# Nanobody design against a Bdellovibrionales organic solvent tolerance-like protein

The target was an organic solvent tolerance-like N-terminal domain-containing protein from unclassified Bdellovibrionales.

Target sequence: MKKLFFIISLLTISTLTLAQTQSVLVDCRPAWGPMGGSIVTLKGDLDLTDLDTGAKQAEGELMVIISDAMDGIILNQTAQFVGQYENIDGKASATVDTTINGVDVVAKINFSDKNLSRLEYKGRSHRMNCAK

Starting nanobody, numbered sequentially along the chain: QVQLQESGGGLVQAGGSLRLSCAVSGSIFIIRLAGWYRQAPGKQREFVASILRAGSTNYRDSVKGRFTISRDNAKNTVYLQMNSLKPEDTAVYYCNAYLSYRWGGNSVERYWGQGTQVTVSS

Predicted structure:
Amino acid sequence: MKKLFFIISLLTISTLTLAQTQSVLVDCRPAWGPMGGSIVTLKGDLDLTDLDTGAKQAEGELMVIISDAMDGIILNQTAQFVGQYENIDGKASATVDTTINGVDVVAKINFSDKNLSRLEYKGRSHRMNCAK
Amino acid sequence: QVQLQESGGGLVQAGGSLRLSCAVSGSIFIIRLAGWYRQAPGKQREFVASILRAGSTNYRDSVKGRFTISRDNAKNTVYLQMNSLKPEDTAVYYCNAYLSYRWGGNSVERYWGQGTQVTVSS
Repeated sequence: MKKLFFIISLLTISTLTLAQTQSVLVDCRPAWGPMGGSIVTLKGDLDLTDLDTGAKQAEGELMVIISDAMDGIILNQTAQFVGQYENIDGKASATVDTTINGVDVVAKINFSDKNLSRLEYKGRSHRMNCAK
Repeated sequence: QVQLQESGGGLVQAGGSLRLSCAVSGSIFIIRLAGWYRQAPGKQREFVASILRAGSTNYRDSVKGRFTISRDNAKNTVYLQMNSLKPEDTAVYYCNAYLSYRWGGNSVERYWGQGTQVTVSS
């Protein structure tokens, strides 16, 4: 009596994930321009999600502080920011926003270049350094 | 109750134009990140265009220069102007929006519309 041996493979060849999310630390510190400027802190976790639609979304709860010598603390809030991100040649950036007391707060975050990040509030663009 | 209502779809000849609208019911919400997605039969749903509340936009490469996303925050409405339409643009177009309460952004929820058919004939 010949016994046939079956090799049972438990390996599934592929599993497709419809979305992939990774958390990145946002730790934006004050950055000084030639004329000085505001002190900006932006801090928290930002979830970056690659959807199978091709969309690259960003969302997270971020603490934002803006102050300067003239006005003191201008903004000090934690809020949910929502937007999108891109990764071009290994250089990641995100543009996210929120509304605080009816006023838009826009964060343009560059994780690679210390000079390219901005926080926009009440028509002003404040420098910050979000690079690792 | 929150509902996204798309309108403006239809049948159009190649080279023609359509304007899609996506409106939010309910006066206590604001649209934050919003966008348009499309799905042709048998194909994966794909990103078309997006717009942040402050106006920053992003586009799928194949529609850049032909499609324009815009918004009217006073009307809680997002638009997609589609020019120079091609048969390959034929799909169901879906609005997607992140909504928050007008007084604060701590409660953010994502909603899909039901879709509007766009058919571009040769």

Nothing here was measured; every structure and every effect on binding is a computed prediction.

1. R53W replaced a CDR2 arginine that formed a salt bridge with target Asp104. The resulting complex was predicted to be looser than that of the starting design, which remained the baseline. Trp53 hydrogen-bonded to Asp104, and binder Leu33 came away from target Gly83. In this background, a neutral hydrogen bond apparently did not make up for the lost charge pair and packing.

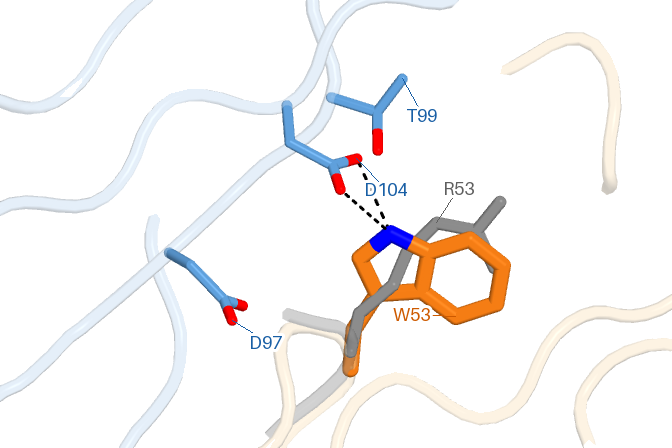
R53W beside target Asp97, Thr99 and Asp104, with the old side chain gray, the new one orange and target residues blue. These views use one predicted model apiece and draw its polar contacts as dashes; the description keeps to bonds found in a majority of the models.

2. L52N altered the CDR2 leucine resting on target Thr95. The prediction flagged a possible large loss of affinity. No reliable bound arrangement emerged, so the new contacts could not be read. Asparagine is close to leucine in size but polar, which suggests that this site depended on nonpolar packing.

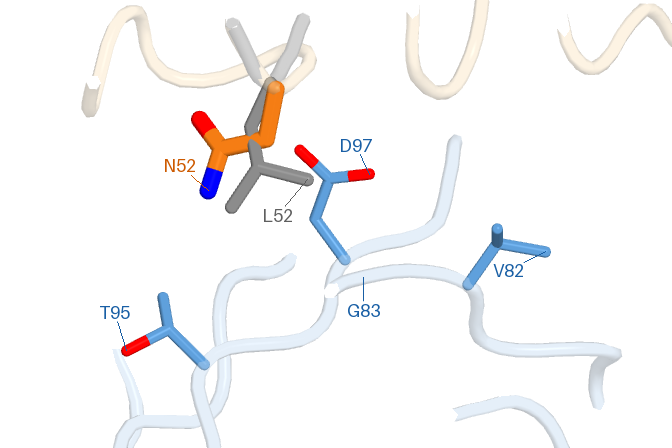
L52N laid onto the earlier design's pose, with target Val82, Gly83, Thr95 and Asp97.

3. V108I enlarged a CDR3 valine that lay against target Gln80. This replacement was expected to raise affinity, and it became the baseline. Ile108 kept Gln80 and also reached target Val82. Binder Arg32 exchanged its hydrogen bonds to the backbone of target Gln80 and Asp97 for bonds to Thr99 and the Thr98 backbone, plus a salt bridge with Asp104. The extra carbon probably improved the nonpolar fit, though the rearranged arginine may also have contributed.

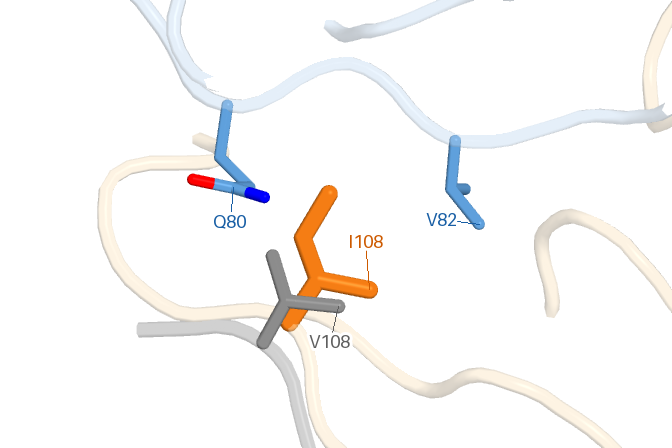
V108I with target Gln80 and Val82.

4. A54D put a carboxylate on a CDR2 alanine that only grazed target Asp97 and Val106. The variant was predicted to bind far less tightly than the baseline. It could not be placed on the target with confidence. A plausible cause is repulsion from Asp97, compounded by extra bulk near the nonpolar Val106.

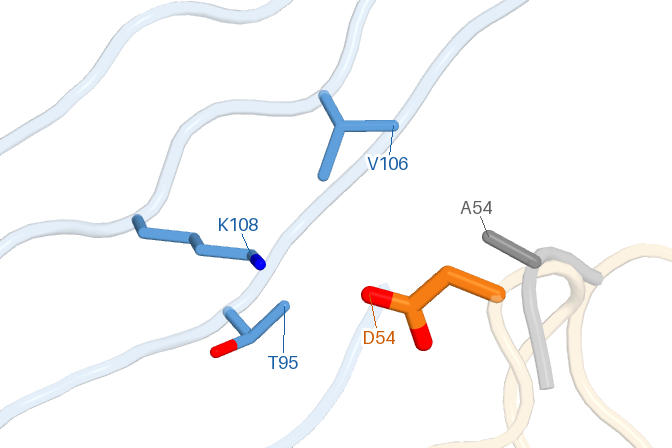
A54D with target Thr95, Val106 and Lys108.

5. R53S shortened the binder arginine paired with target Asp104. As modelled, this variant engaged the target less strongly than the baseline did. Ser53 hydrogen-bonded to target Asp97 through both side chain and backbone, while binder Arg32 returned to its earlier backbone partners. Neither position now had a salt bridge to Asp104, a loss the new hydrogen bonds apparently could not offset.

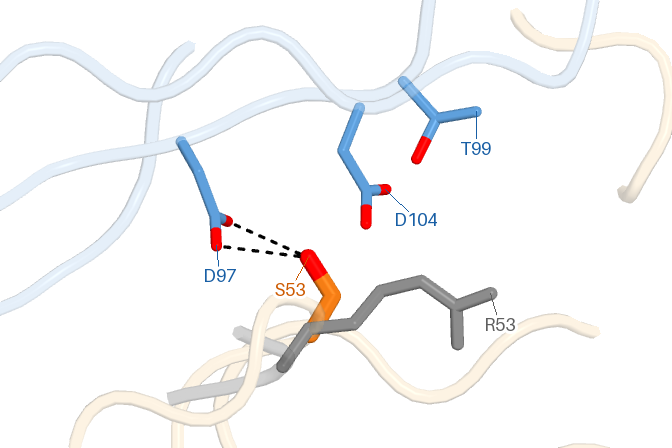
R53S with target Asp97, Thr99 and Asp104.

6. R110H changed a CDR3 arginine that hydrogen-bonded to target Gln57. The computed complex was likely much looser than the baseline's. His110 found no stable partner and the binder shifted, separating its Phe47 from target Thr53 and breaking a backbone hydrogen bond between its Gly105 and target Thr99. Histidine was probably too short to preserve a contact that helped orient the binder.

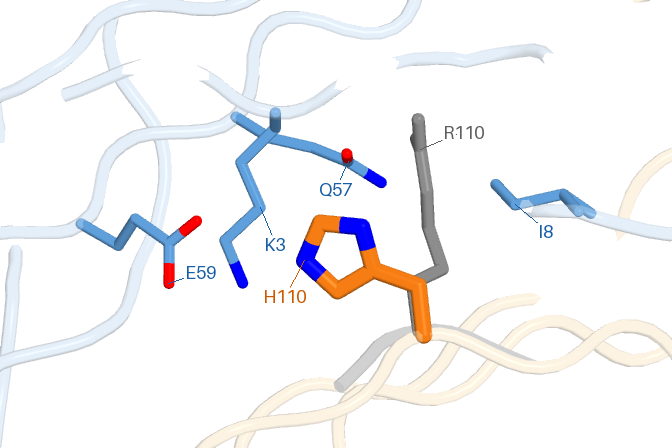
R110H, with the old binder laid onto the new pose and target Lys3, Ile8, Gln57 and Glu59 drawn.

7. L33R introduced a charge at the CDR1 leucine packed against target Gln57 and Gly83. The calculation pointed to a possible steep drop in affinity. There was no trustworthy pose to inspect, but a long, charged side chain would presumably be hard to accommodate where leucine had sat close against the target.

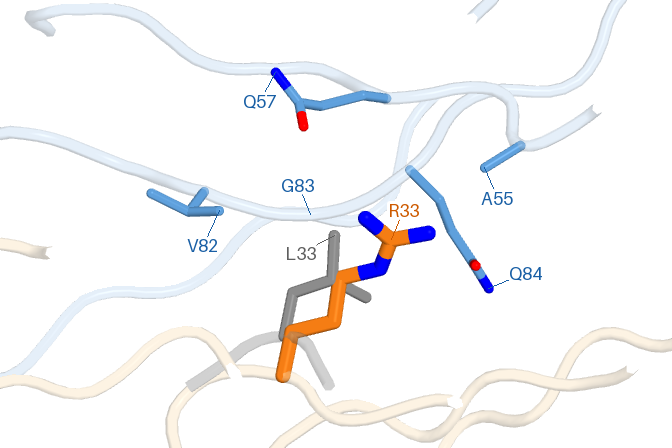
L33R with target Ala55, Gln57, Val82, Gly83 and Gln84.

8. I108Q placed an amide where the binder's isoleucine touched target Gln80 and Val82. The replacement was expected to lower affinity. Gln108 still met Val82 and added hydrogen bonds with target Gln80 and Asp97, while binder Arg32 lost its own packing on Val82. Polar groups must shed water to bond at an interface, so the new bonds may have been worth less than isoleucine's nonpolar fit.

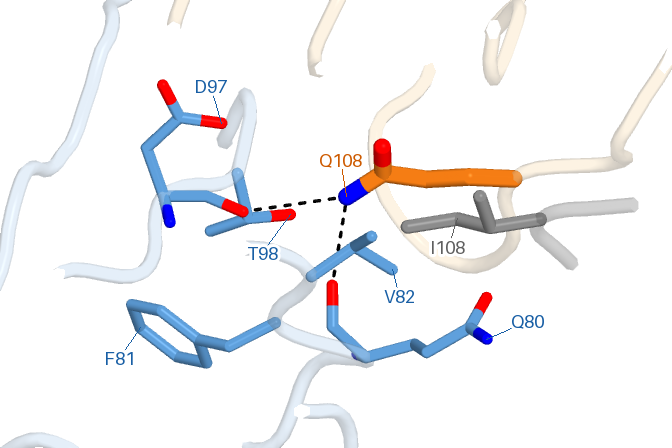
I108Q with target Gln80, Phe81, Val82, Asp97 and Thr98.

9. I30E replaced a CDR1 isoleucine in light contact with target Thr99. The variant was computed to bind less tightly than the baseline. Glu30 made no lasting contact, the binder moved, and its Arg32 lost a salt bridge to target Asp97 and hydrogen bonds to Thr98 and Thr99, falling back on the Gln80 and Asp97 backbone. An added negative charge may have been unwelcome near this acidic stretch.

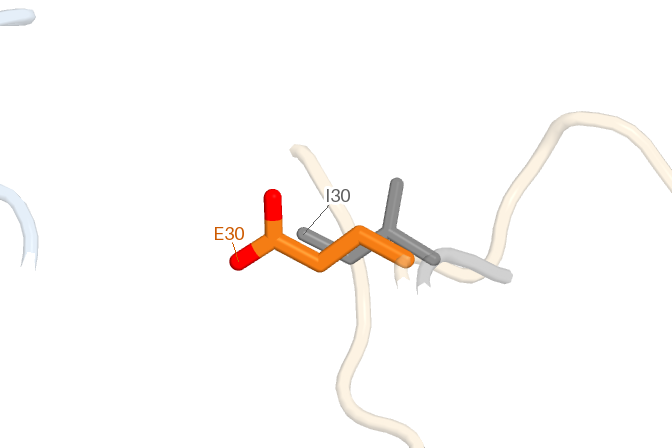
I30E, with the old binder laid onto the new pose and no target residue near enough to draw.

10. R53W, now alongside Ile108, again removed the arginine that bridged to target Asp104. This variant was predicted to engage the target more strongly than the baseline did, and it was carried forward. Trp53 both hydrogen-bonded to Asp104 and packed against it, while binder framework residues Tyr37 and Arg45 picked up target Asp50. Only V108I distinguished this sequence from design 1, so tryptophan's value seemed to depend on context. Perhaps Arg32, having reached Asp104 in design 3, made Arg53's charge dispensable, provided its successor offered packing that serine could not.

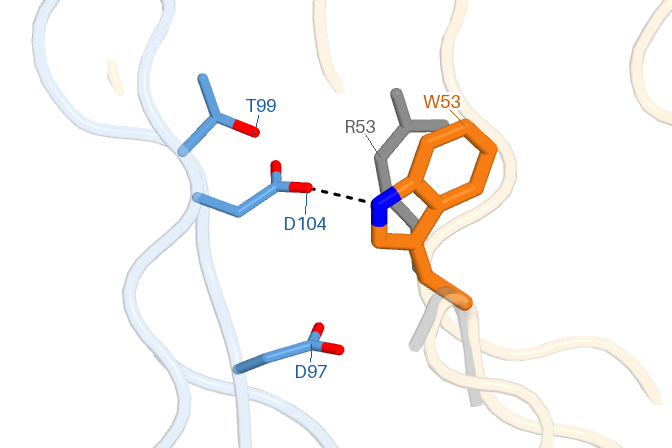
R53W with target Asp97, Thr99 and Asp104.

11. A54D was made on the R53W/V108I baseline, where the alanine just brushed target Asp97. The modelled complex was likely far looser than the baseline's. Asp54 made only marginal contact with target Thr95. Binder Leu52 and Phe47 gained some packing, but Leu33 lost target Gly83 and Tyr37 lost target Asp50. Large setbacks in both backgrounds supported the idea that a carboxylate fits poorly beside Asp97.

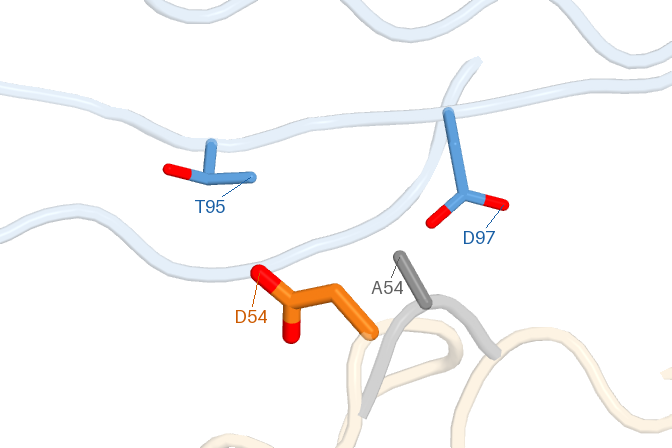
A54D with target Thr95 and Asp97.

12. N58D converted the CDR2 asparagine lying against target Lys56 into an acid. It was flagged for a possible large fall in predicted affinity. No dependable pose was obtained. One might have anticipated a salt bridge with the lysine, and the available contacts did not explain the result.

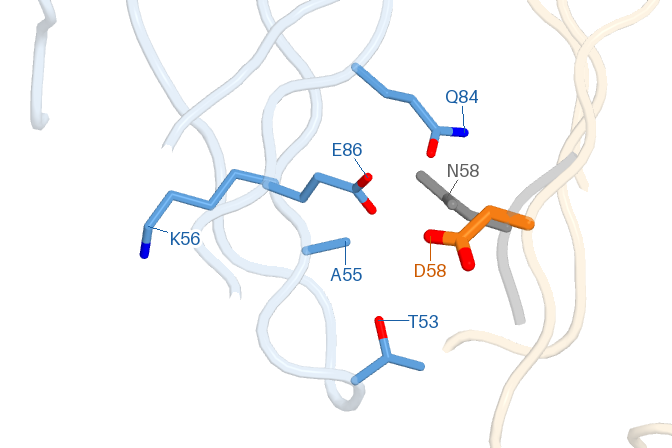
N58D with target Thr53, Ala55, Lys56, Gln84 and Glu86.

13. L33F put a ring in place of the binder leucine, which by now touched target Gln57, Val82 and Gly83. The replacement was expected to lower affinity sharply. Phe33 kept those partners, but the binder shifted and its Tyr37 lost target Asp50 and Thr53. The larger ring probably fitted only by displacing the binder, at a cost elsewhere in the interface.

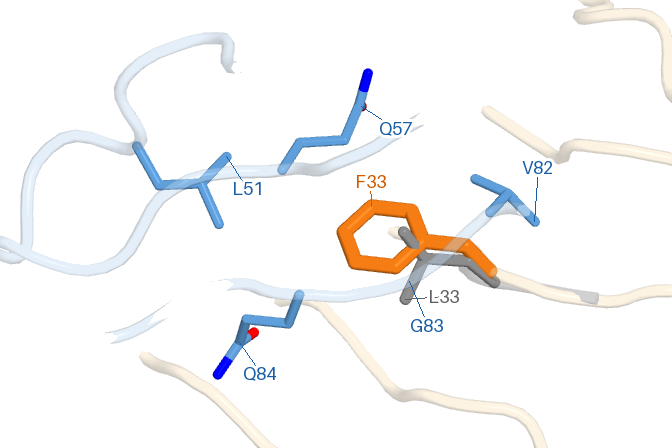
L33F with target Leu51, Gln57, Val82, Gly83 and Gln84.

14. L33I exchanged the same leucine, seated on target Gln57, Val82 and Gly83, for its isomer. The variant was predicted to bind much less tightly than the baseline. Its position on the target was left uncertain. With arginine, phenylalanine and isoleucine all faring badly, the site appeared to need leucine's particular shape as well as its nonpolar character.

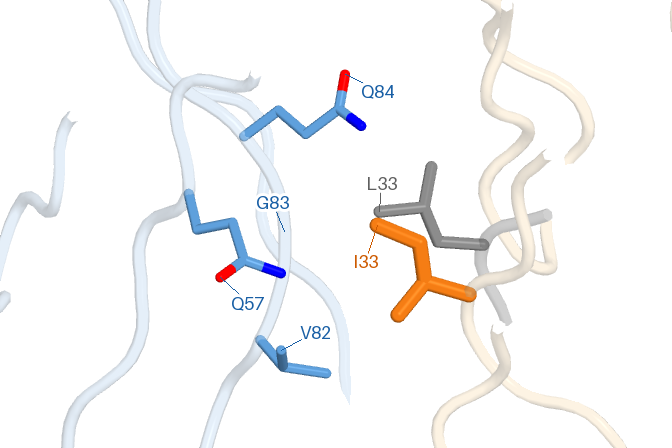
L33I with target Gln57, Val82, Gly83 and Gln84.

15. Y98M removed a CDR3 tyrosine that hydrogen-bonded to target Gln57 and Glu59 and leaned on Glu59 and Val82. In the prediction, the variant engaged the target about as strongly as the baseline did, and tyrosine was retained. Met98 packed against the same residues without the hydrogen bonds, while the pose shifted and binder Arg32 changed partners. Filling this space may have mattered more than the hydroxyl's bonds.

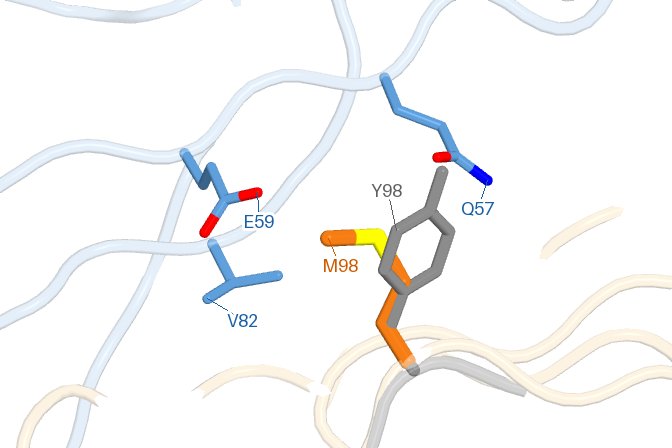
Y98M, with the old binder laid onto the new pose and target Gln57, Glu59 and Val82 drawn.

16. I51S trimmed a CDR2 isoleucine that scarcely reached target Gln84. The complex was predicted to be tighter than the baseline's, and the replacement was kept. Ser51 itself had no persistent target contact. Binder Ile30, Phe47 and Leu52 gained packing on target Thr99, Leu51 and Gly83, respectively, while binder Tyr37 released target Asp50 and Thr53. The benefit was probably indirect, perhaps because a smaller residue let CDR2 settle differently.

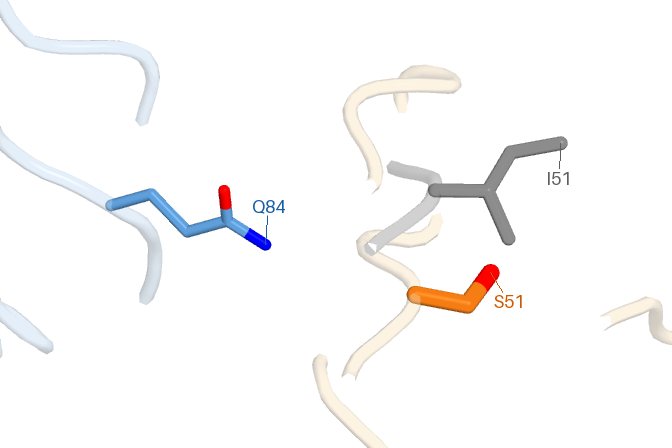
I51S with target Gln84.

The best design overall was I51S/R53W/V108I. It was predicted to bind far better than the starting nanobody, and its interface was modelled with confidence.

Final sequence: QVQLQESGGGLVQAGGSLRLSCAVSGSIFIIRLAGWYRQAPGKQREFVASSLWAGSTNYRDSVKGRFTISRDNAKNTVYLQMNSLKPEDTAVYYCNAYLSYRWGGNSIERYWGQGTQVTVSS

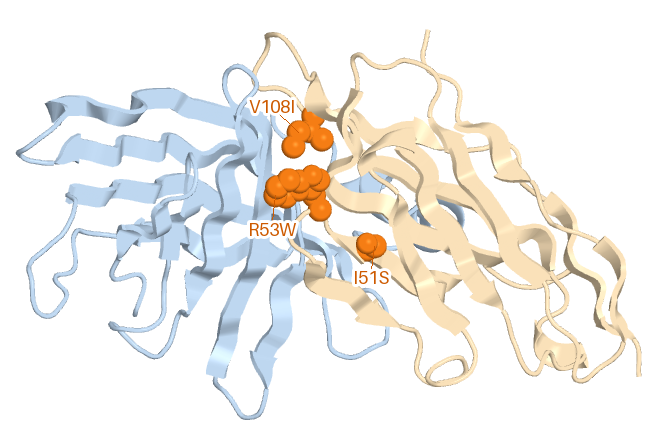
The whole final complex, with the target pale blue, the binder pale orange and the I51S/R53W/V108I side chains as orange spheres.

The predictions favored a binder that packed closely around target Val82, using Arg32, Leu33, Tyr98 and Ile108. Position 33 accepted none of the alternatives to leucine, position 108 preferred isoleucine to valine or glutamine, and position 98 took either tyrosine or methionine.

At the target's acidic Asp97 and Asp104, the favored arrangement had binder Arg32 supplying salt bridges and CDR2 supplying packing: nonpolar Leu52, small Ala54 and, once Ile108 was present, bulky Trp53. Serine was preferred to isoleucine at binder position 51. Binder Phe47 added packing, and Ser50, Ser100 and Asn106 added hydrogen bonds, although these, like Arg32, were never varied.

The predictions argued against acidic side chains at binder positions 30, 54 and 58, amides in place of Leu52 or Ile108, serine at 53, and histidine in place of Arg110. Overall, they favored well-fitted packing over extra hydrogen bonds, with positive charge kept facing the target's acidic pair.